The target was a bacterial cupin domain-containing protein.

Target sequence: MRDNNSKRAAPAVTAKSLETTYVHLRNNQSAADIEVTPTFWQELGAGKRPELDEGRTLMQFDFTEDWATWERHPAGDEVVVLLSGKADLILEVDGREQRVTLQKPGEFVSVPKGVWHTARTSTPCSMLFVTPGAGTENRPR

Starting minibinder sequence: SEEEKKELRKKLKRRMSSLLFPAKAAASDPDYNKEDLEFAIESIEEVLEEFKEVGDEDNDQYKVAVEMVKQLKEILAR

A model of the two together, with the target as the first chain:
């Protein structure tokens, strides 16, 4: 049986990928890795991860197509950061659409709580999301 | 009962919302995994059938999910 003394030694810090691991940013200022298992999203929807209703979750997604839906997050503000490629974020504010073009890595939009938004991505792009807890709502475009 | 159906509908909308979030990205991922895509379709279709069983097919989320499944199936057929 191997005992590498991990309980007493300083933890090794290693790089991880958002392809397999999300990060939960808790309200108490701590961060925890979330392993993205095949059942993660089903568990979340079934209410089996209630601790994730607070704070925000850091995720990355790639897109090659316009979003077919509008989304909103009643739990809080969402930050959407362009990592590569180009995308337009379209936000519905007071019945009017505002288009925000992201075309340089690091550009972002802070999407206010409850604001309907969608994206148009005519070329491959990668985005980082800092998304508030559960409760995402969807509507057709 | 009517109250039980209302609570079930809320639960179904929550389940569907969590399934639609990653499905959007899977449909657009240039390196998508076919098994993950098939699993996403199967999961969404299960919830769609539950919506039909409670007679709640006239809501935006149901309509979005139907369109998402159609899109994902077209990708698998390529």
């Amino acid at each position: 049986m191997r005992d590498n003394n991990s309980k007493r030694a300083a933890p090794a810090v290693t790089a991880k990928s958002l392809e397999t691991t999300y990060v939960h940013l808790r309200n108490n200022q701590s961060a925890a890795d979330i392993e993205v298992t095949p059942t993660f999203w089903q568990e979340l929807g079934a209410g089996k991860r209630p601790e994730l209703d607070e704070g925000r979750t850091l995720m990355q997604f790639d897109f090659t197509e316009d979003w077919a839906t509008w989304e909103r997050h009643p739990a809080g503000d969402e930050v959407v950061v362009l990592l590569s490629g180009k995308a337009d974020l379209i936000l519905e504010v007071d019945g009017r659409e505002q288009r925000v073009t992201l075309q340089k890595p690091g550009e972002f939009v802070s999407v206010p709580k409850g604001v309907w938004h969608t994206a148009r991505t005519s070329t491959p792009c990668s985005m980082l999301f800092v998304t508030p807890g559960a409760g995402t709502e969807n509507r057709p475009r | 009962s009517e109250e039980e159906k209302k609570e079930l509908r809320k639960k179904l909308k929550r389940r569907m919302s969590s399934l639609l979030f990653p499905a959007k990205a899977a449909a657009s991922d240039p390196d998508y995994n076919k098994e993950d895509l098939e699993f996403a379709i199967e999961s969404i279709e299960e919830v769609l059938e539950e919506f039909k069983e409670v007679g709640d097919e006239d809501n935006d989320q149901y309509k979005v999910a139907v369109e998402m499944v159609k899109q994902l199936k077209e990708i698998l057929a390529r």

All structures and binding effects described here were predicted by computation, and none was measured.

## Step 1: S18L

In terms of binding the target, S18L was predicted to make the binder superior to the starting design. In helix 1, the serine had hydrogen-bonded to the backbone of target G45, whereas the leucine lay against target L44 and L52. Binder L19 also gained contact with target W41 and L44. Covering this hydrophobic patch was probably worth more than the hydrogen bond, and the variant became the incumbent.

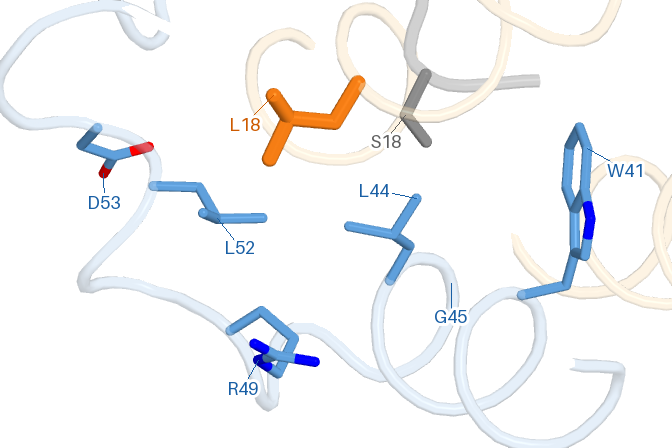
S18L near target L44, G45 and L52, with the old side chain in gray, the new one in orange and target residues in blue. In every panel, a dashed line is a polar contact in that particular model; a bond that most other predictions lack is treated as absent in the text.

## Step 2: V64R

The computed verdict on V64R was greatly worsened binding, and the mutation was discarded. The helix 3 valine had nestled against target T69, N138, R139 and P140. With arginine, the complex could not be modelled reliably, so it is only an inference that this site cannot accommodate a long, charged side chain.

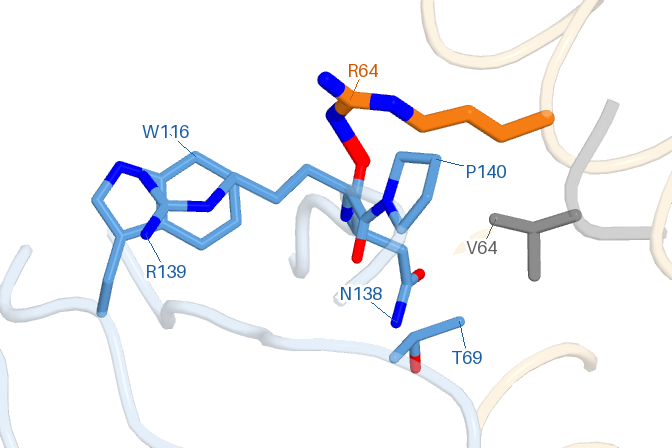
V64R with target T69, N138, R139 and P140.

## Step 3: S28L

Against the target, the S28L variant was predicted to perform worse than the incumbent and was set aside. At the end of helix 1, S28 had touched target F63 and formed backbone hydrogen bonds with target T64. Leucine kept the former contact but lost the bonds, perhaps because its bulk prevented a close approach.

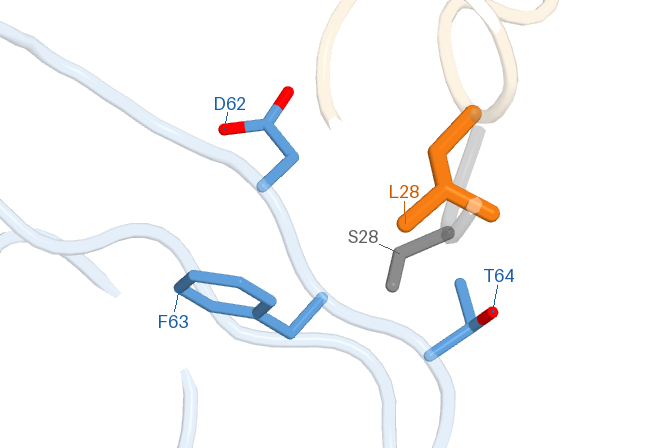
S28L near target D62, F63 and T64, with the old binder superposed on the new pose.

## Step 4: R15N/F21Q

For predicted binding, R15N/F21Q was essentially inconsequential, and the incumbent stood. In helix 1, R15 had hydrogen-bonded to the backbone of target G45 and touched A46 and G47, while asparagine merely rested on G45. Binder F21 had contacted target M59, F61, E71, F129 and T131, whereas glutamine hydrogen-bonded to target T136. That bond may have offset the lost packing, although the two mutations were not separated.

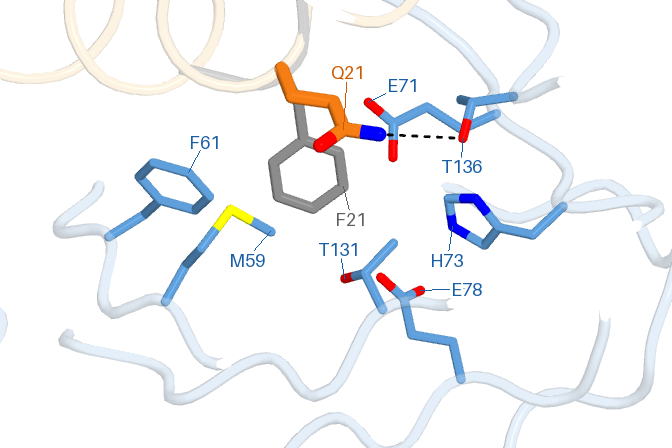
F21Q with target M59, F61, E71, T131 and T136.

## Step 5: P22F/F39Y

In terms of modelled binding, P22F/F39Y made the binder far superior to the incumbent, and both mutations were carried forward. In helix 1, P22 had touched target W41 and F61; phenylalanine reached into a cluster formed by target Y22, F40, W41, L44, T57 and M59. In helix 2, Y39 kept its predecessor's contacts with target P38, W41 and Q42. Binder Y32 also gained a hydrogen bond to target W41.

Filling a largely hydrophobic pocket with an aromatic ring, while removing a helix-disrupting proline, is a plausible explanation, but the gain can be assigned only to the pair.

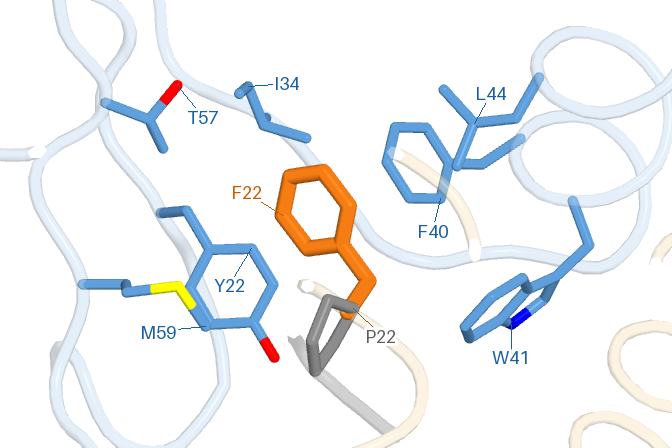
P22F among target Y22, F40, W41, L44, T57 and M59.

## Step 6: D60N

The verdict on D60N was improved predicted binding, and the mutation was retained. The helix 3 aspartate had touched target R139 and P140, and asparagine touched only R139. In helix 2, binder D36 gained contact with target V36, and binder S43 with target W41 and the Q42 backbone. The local contacts do not explain why removing a negative charge beside an arginine helped.

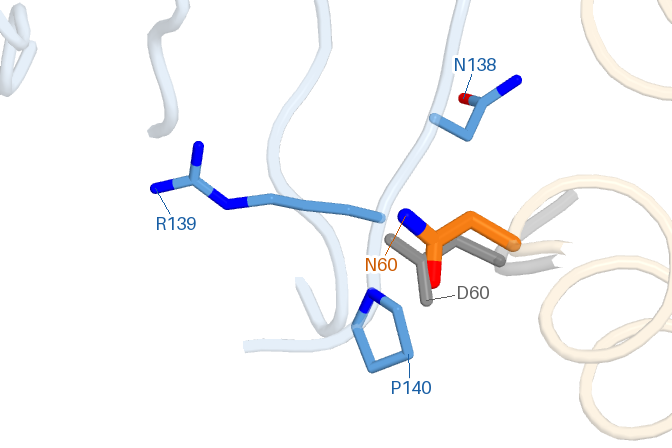
D60N beside target N138, R139 and P140.

## Step 7: S17G

The S17G variant performed worse than the incumbent in the predictions and was not kept. The helix 1 serine had hydrogen-bonded to the backbone of target T136, which glycine only grazed, and binder K24 lost contact with target E71. Both the missing hydroxyl and glycine's tendency to loosen helices may have contributed.

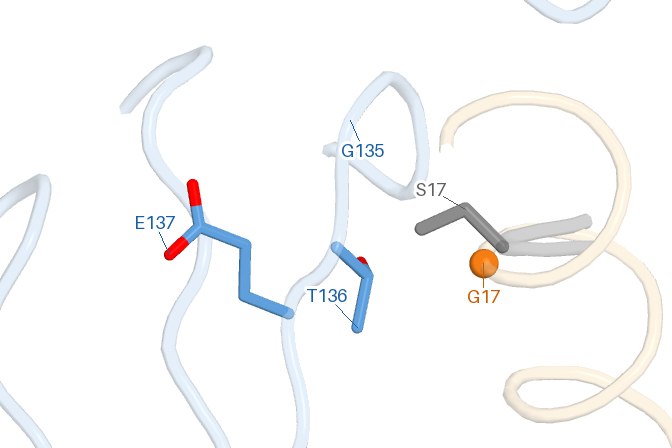
S17G beside target G135, T136 and E137.

## Step 8: A26V/S28R/D29S

For binding to the target, A26V/S28R/D29S was predicted to be harmful, so the incumbent remained. Binder A26 in helix 1 and D29 in the following loop had scarcely reached the target. Both replacements hydrogen-bonded to target Y22, the valine through its backbone while also touching target V36 and W41. Binder S28 had rested on target D62; arginine made a backbone hydrogen bond there, lay against target F61, F63 and W67, and formed a salt bridge with E71.

Binder K24, however, exchanged target F61, W67 and E71 for T69 and N138. The arginine may therefore have competed for a site that was already well occupied.

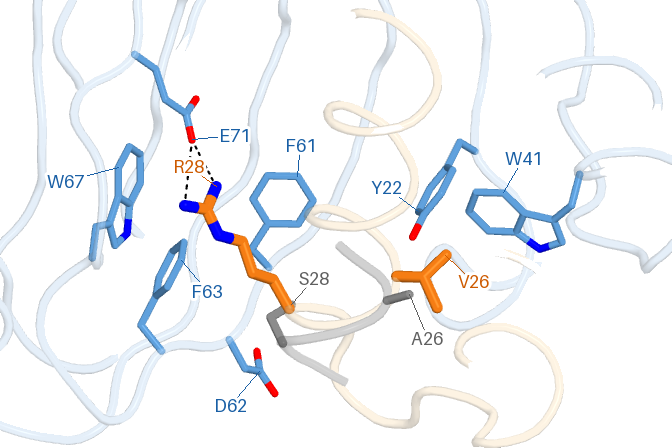
S28R and A26V with target Y22, W41, F61, F63, W67 and E71.

## Step 9: F21R

In terms of expected binding, F21R made the binder far inferior to the incumbent and was rejected. The helix 1 phenylalanine had lain against target T57, M59, T131 and G133. Arginine formed salt bridges with target E71 and E78 and a hydrogen bond to T131, but the binder shifted, separating its S17, L18 and F22 from target T136, L52 and Y22, respectively. The new charge pairs apparently did not repay that disruption.

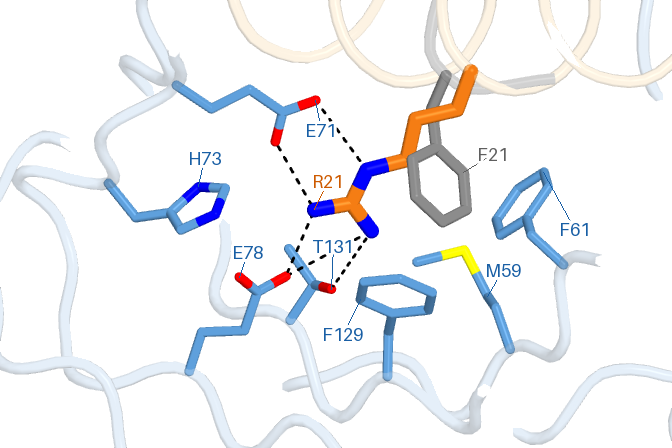
F21R near target E71, E78 and T131, with the old binder superposed on the new pose.

## Step 10: A40L

The computed verdict on A40L was sharply worsened binding, and alanine was kept. Both side chains at this helix 2 position touched target W41, but with leucine the binder moved, and its L19, F21 and F22 lost contact with target G45, T57 and I34, respectively. The larger residue probably acted as a wedge against the tryptophan.

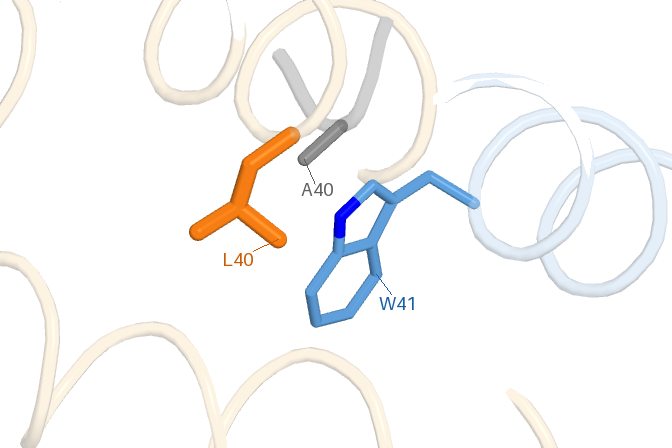
A40L beside target W41.

## Step 11: F22V/V47Q

Against the target, the F22V/V47Q variant was predicted to perform far worse than the incumbent and was dropped. Binder F22 had sat among target Y22, I34, F40, W41, L44, L52 and M59, and V47 in helix 2 had touched target G45. The variant gave no trustworthy binding arrangement. Valine may have underfilled the pocket, though the polar glutamine could share the blame.

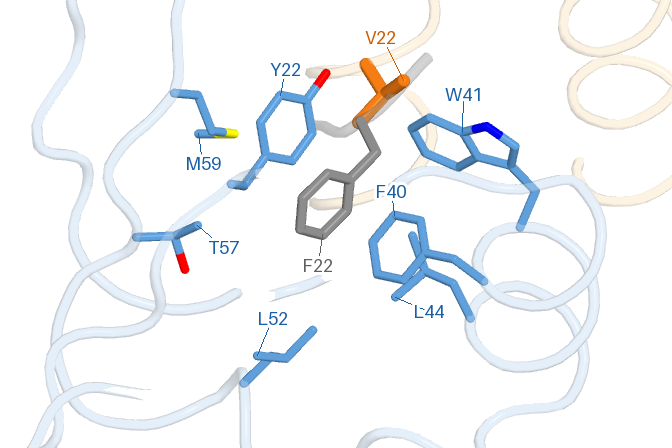
F22V with target Y22, F40, W41, L44, L52 and M59.

## Step 12: P30E/D36Q/Q71R

For predicted binding, P30E/D36Q/Q71R was beneficial, and all three mutations entered the incumbent. In helix 2, D36 had touched only target V36. The longer, neutral glutamine also reached target W41 and hydrogen-bonded to the backbone of target T37. Binder positions 30, in the loop, and 71, in helix 3, made no persistent target contact before or after. The contacts point to Q36, but indirect effects of the other two cannot be excluded.

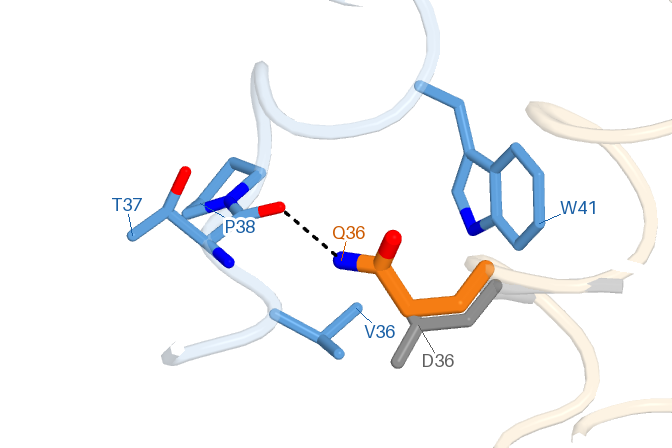
D36Q with target V36, T37, P38 and W41.

## Step 13: F21M

In terms of modelled binding, F21M left the binder far inferior to the incumbent and was discarded. Methionine abandoned the ring's site at target T57, M59, T131 and G133 for F61, F63 and W67. The binder shifted, and its S17, L18 and L19 all lost contacts. Hydrophobicity alone thus seemed insufficient to hold helix 1 in place.

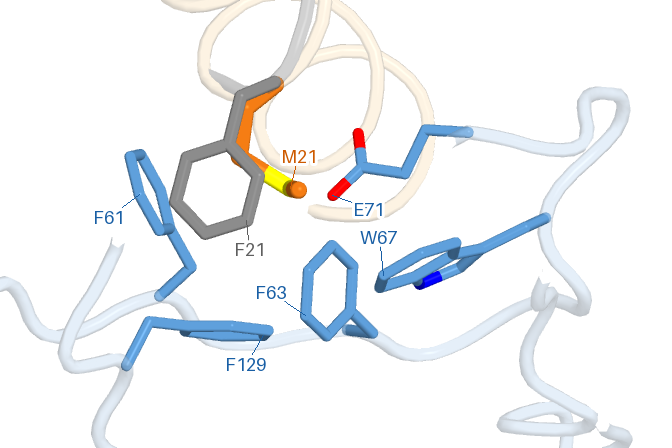
F21M near target F61, F63 and W67, with the old binder superposed on the new pose.

## Step 14: K6E/A26L

The verdict on K6E/A26L was worsened predicted binding, and neither helix 1 mutation was kept. Binder position 6 had no lasting target contact in either form. Leucine pressed on target W41, which alanine had only brushed, while binder Y32 and Q36 lost their hydrogen bonds to target W41 and T37. Binder D31 also approached the similarly charged target E19. Crowding and repulsion were both possible causes.

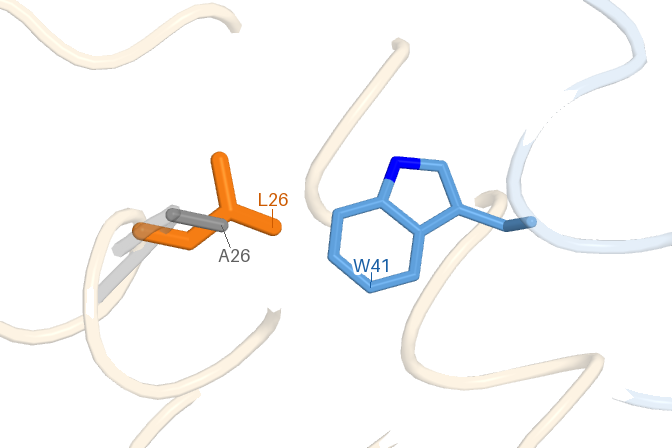
A26L beside target W41.

## Step 15: D29N

The D29N variant was predicted to perform roughly on par with the incumbent and was not adopted. The loop aspartate had hardly touched target E19, whereas asparagine hydrogen-bonded to its backbone. Such a bond may yield little when it merely replaces bonds to water.

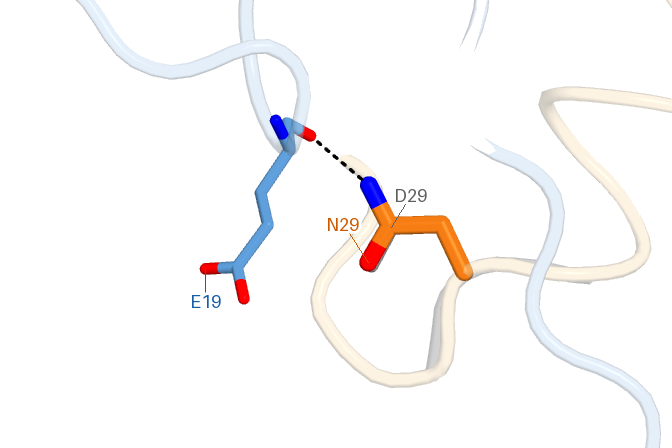
D29N beside target E19.

## Step 16: A25G

For computed binding, A25G was harmful, and the incumbent was unchanged. The helix 1 alanine had fitted against target Y22 and F61, while glycine only skimmed target F61, D62 and F63. The hydrogen bonds from binder Y32 and Q36 also disappeared. The methyl group probably provided both close packing and helix stability.

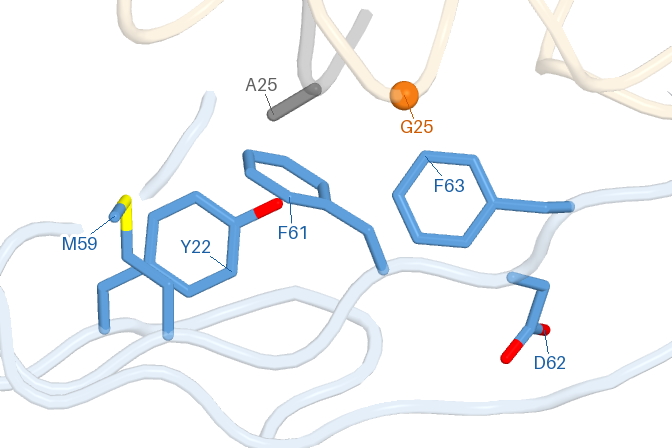
A25G with target Y22, F61, D62 and F63.

## Step 17: S17G/Y32A/Q61K

In terms of predicted binding, S17G/Y32A/Q61K made the binder far inferior to the incumbent and was rejected. Binder S17 and the loop residue Y32 had hydrogen-bonded to the target's T136 backbone and W41, respectively, and neither replacement kept a stable contact. In helix 3, lysine bonded to the backbone of target T136, a residue glutamine had only grazed. The penalty exceeded that of S17G alone in an earlier incumbent, suggesting an added cost from the other mutations.

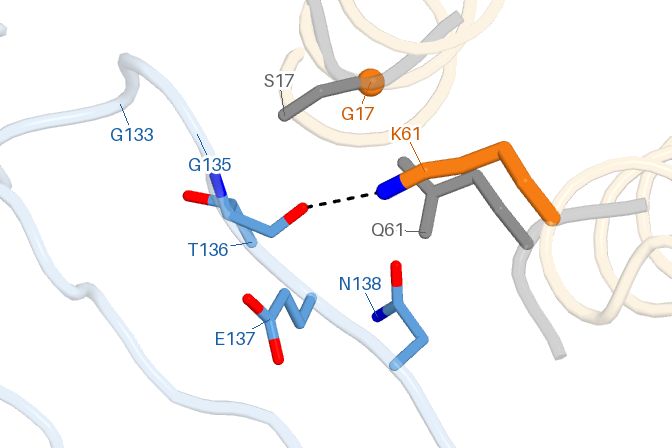
Q61K and S17G with target G135, T136 and N138.

## The resulting design

The best design combined S18L/P22F/P30E/D36Q/F39Y/D60N/Q71R and was predicted to bind far better than the starting minibinder.

Final sequence: SEEEKKELRKKLKRRMSLLLFFAKAAASDEDYNKEQLEYAIESIEEVLEEFKEVGDEDNNQYKVAVEMVKRLKEILAR

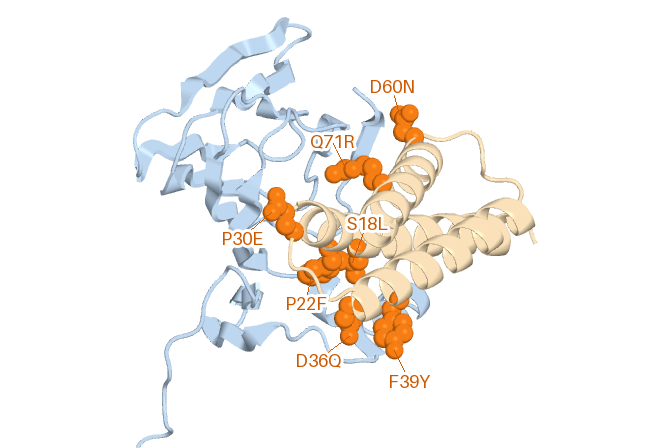
The final complex, with the target in pale blue, the binder in pale orange and side chains that differ from the start as orange spheres.

The predictions favored a hydrophobic face on binder helix 1, with L18 on target L52, L19 on target W41 and L44, and a large aromatic residue at position 22 in the pocket lined by target Y22, F40, W41 and M59. At binder position 21, phenylalanine was strongly preferred to arginine or methionine, although glutamine was tolerated alongside R15N before F22 was present. Alanine suited binder positions 25 and 40, where glycine and leucine, respectively, fared worse.

Around this core, the favored design used S17, Y32 and Q36 to hydrogen-bond to target T136, W41 and T37, and K24 to pair with target E71. Its helix 3 set a neutral N60 and a compact V64 against target R139 and P140. The predictions argued against glycine at binder positions 17 and 25, added bulk at 28, 40 and possibly 26, and arginine at 64. New salt bridges and hydrogen bonds were generally not favored when they came at the expense of this established arrangement.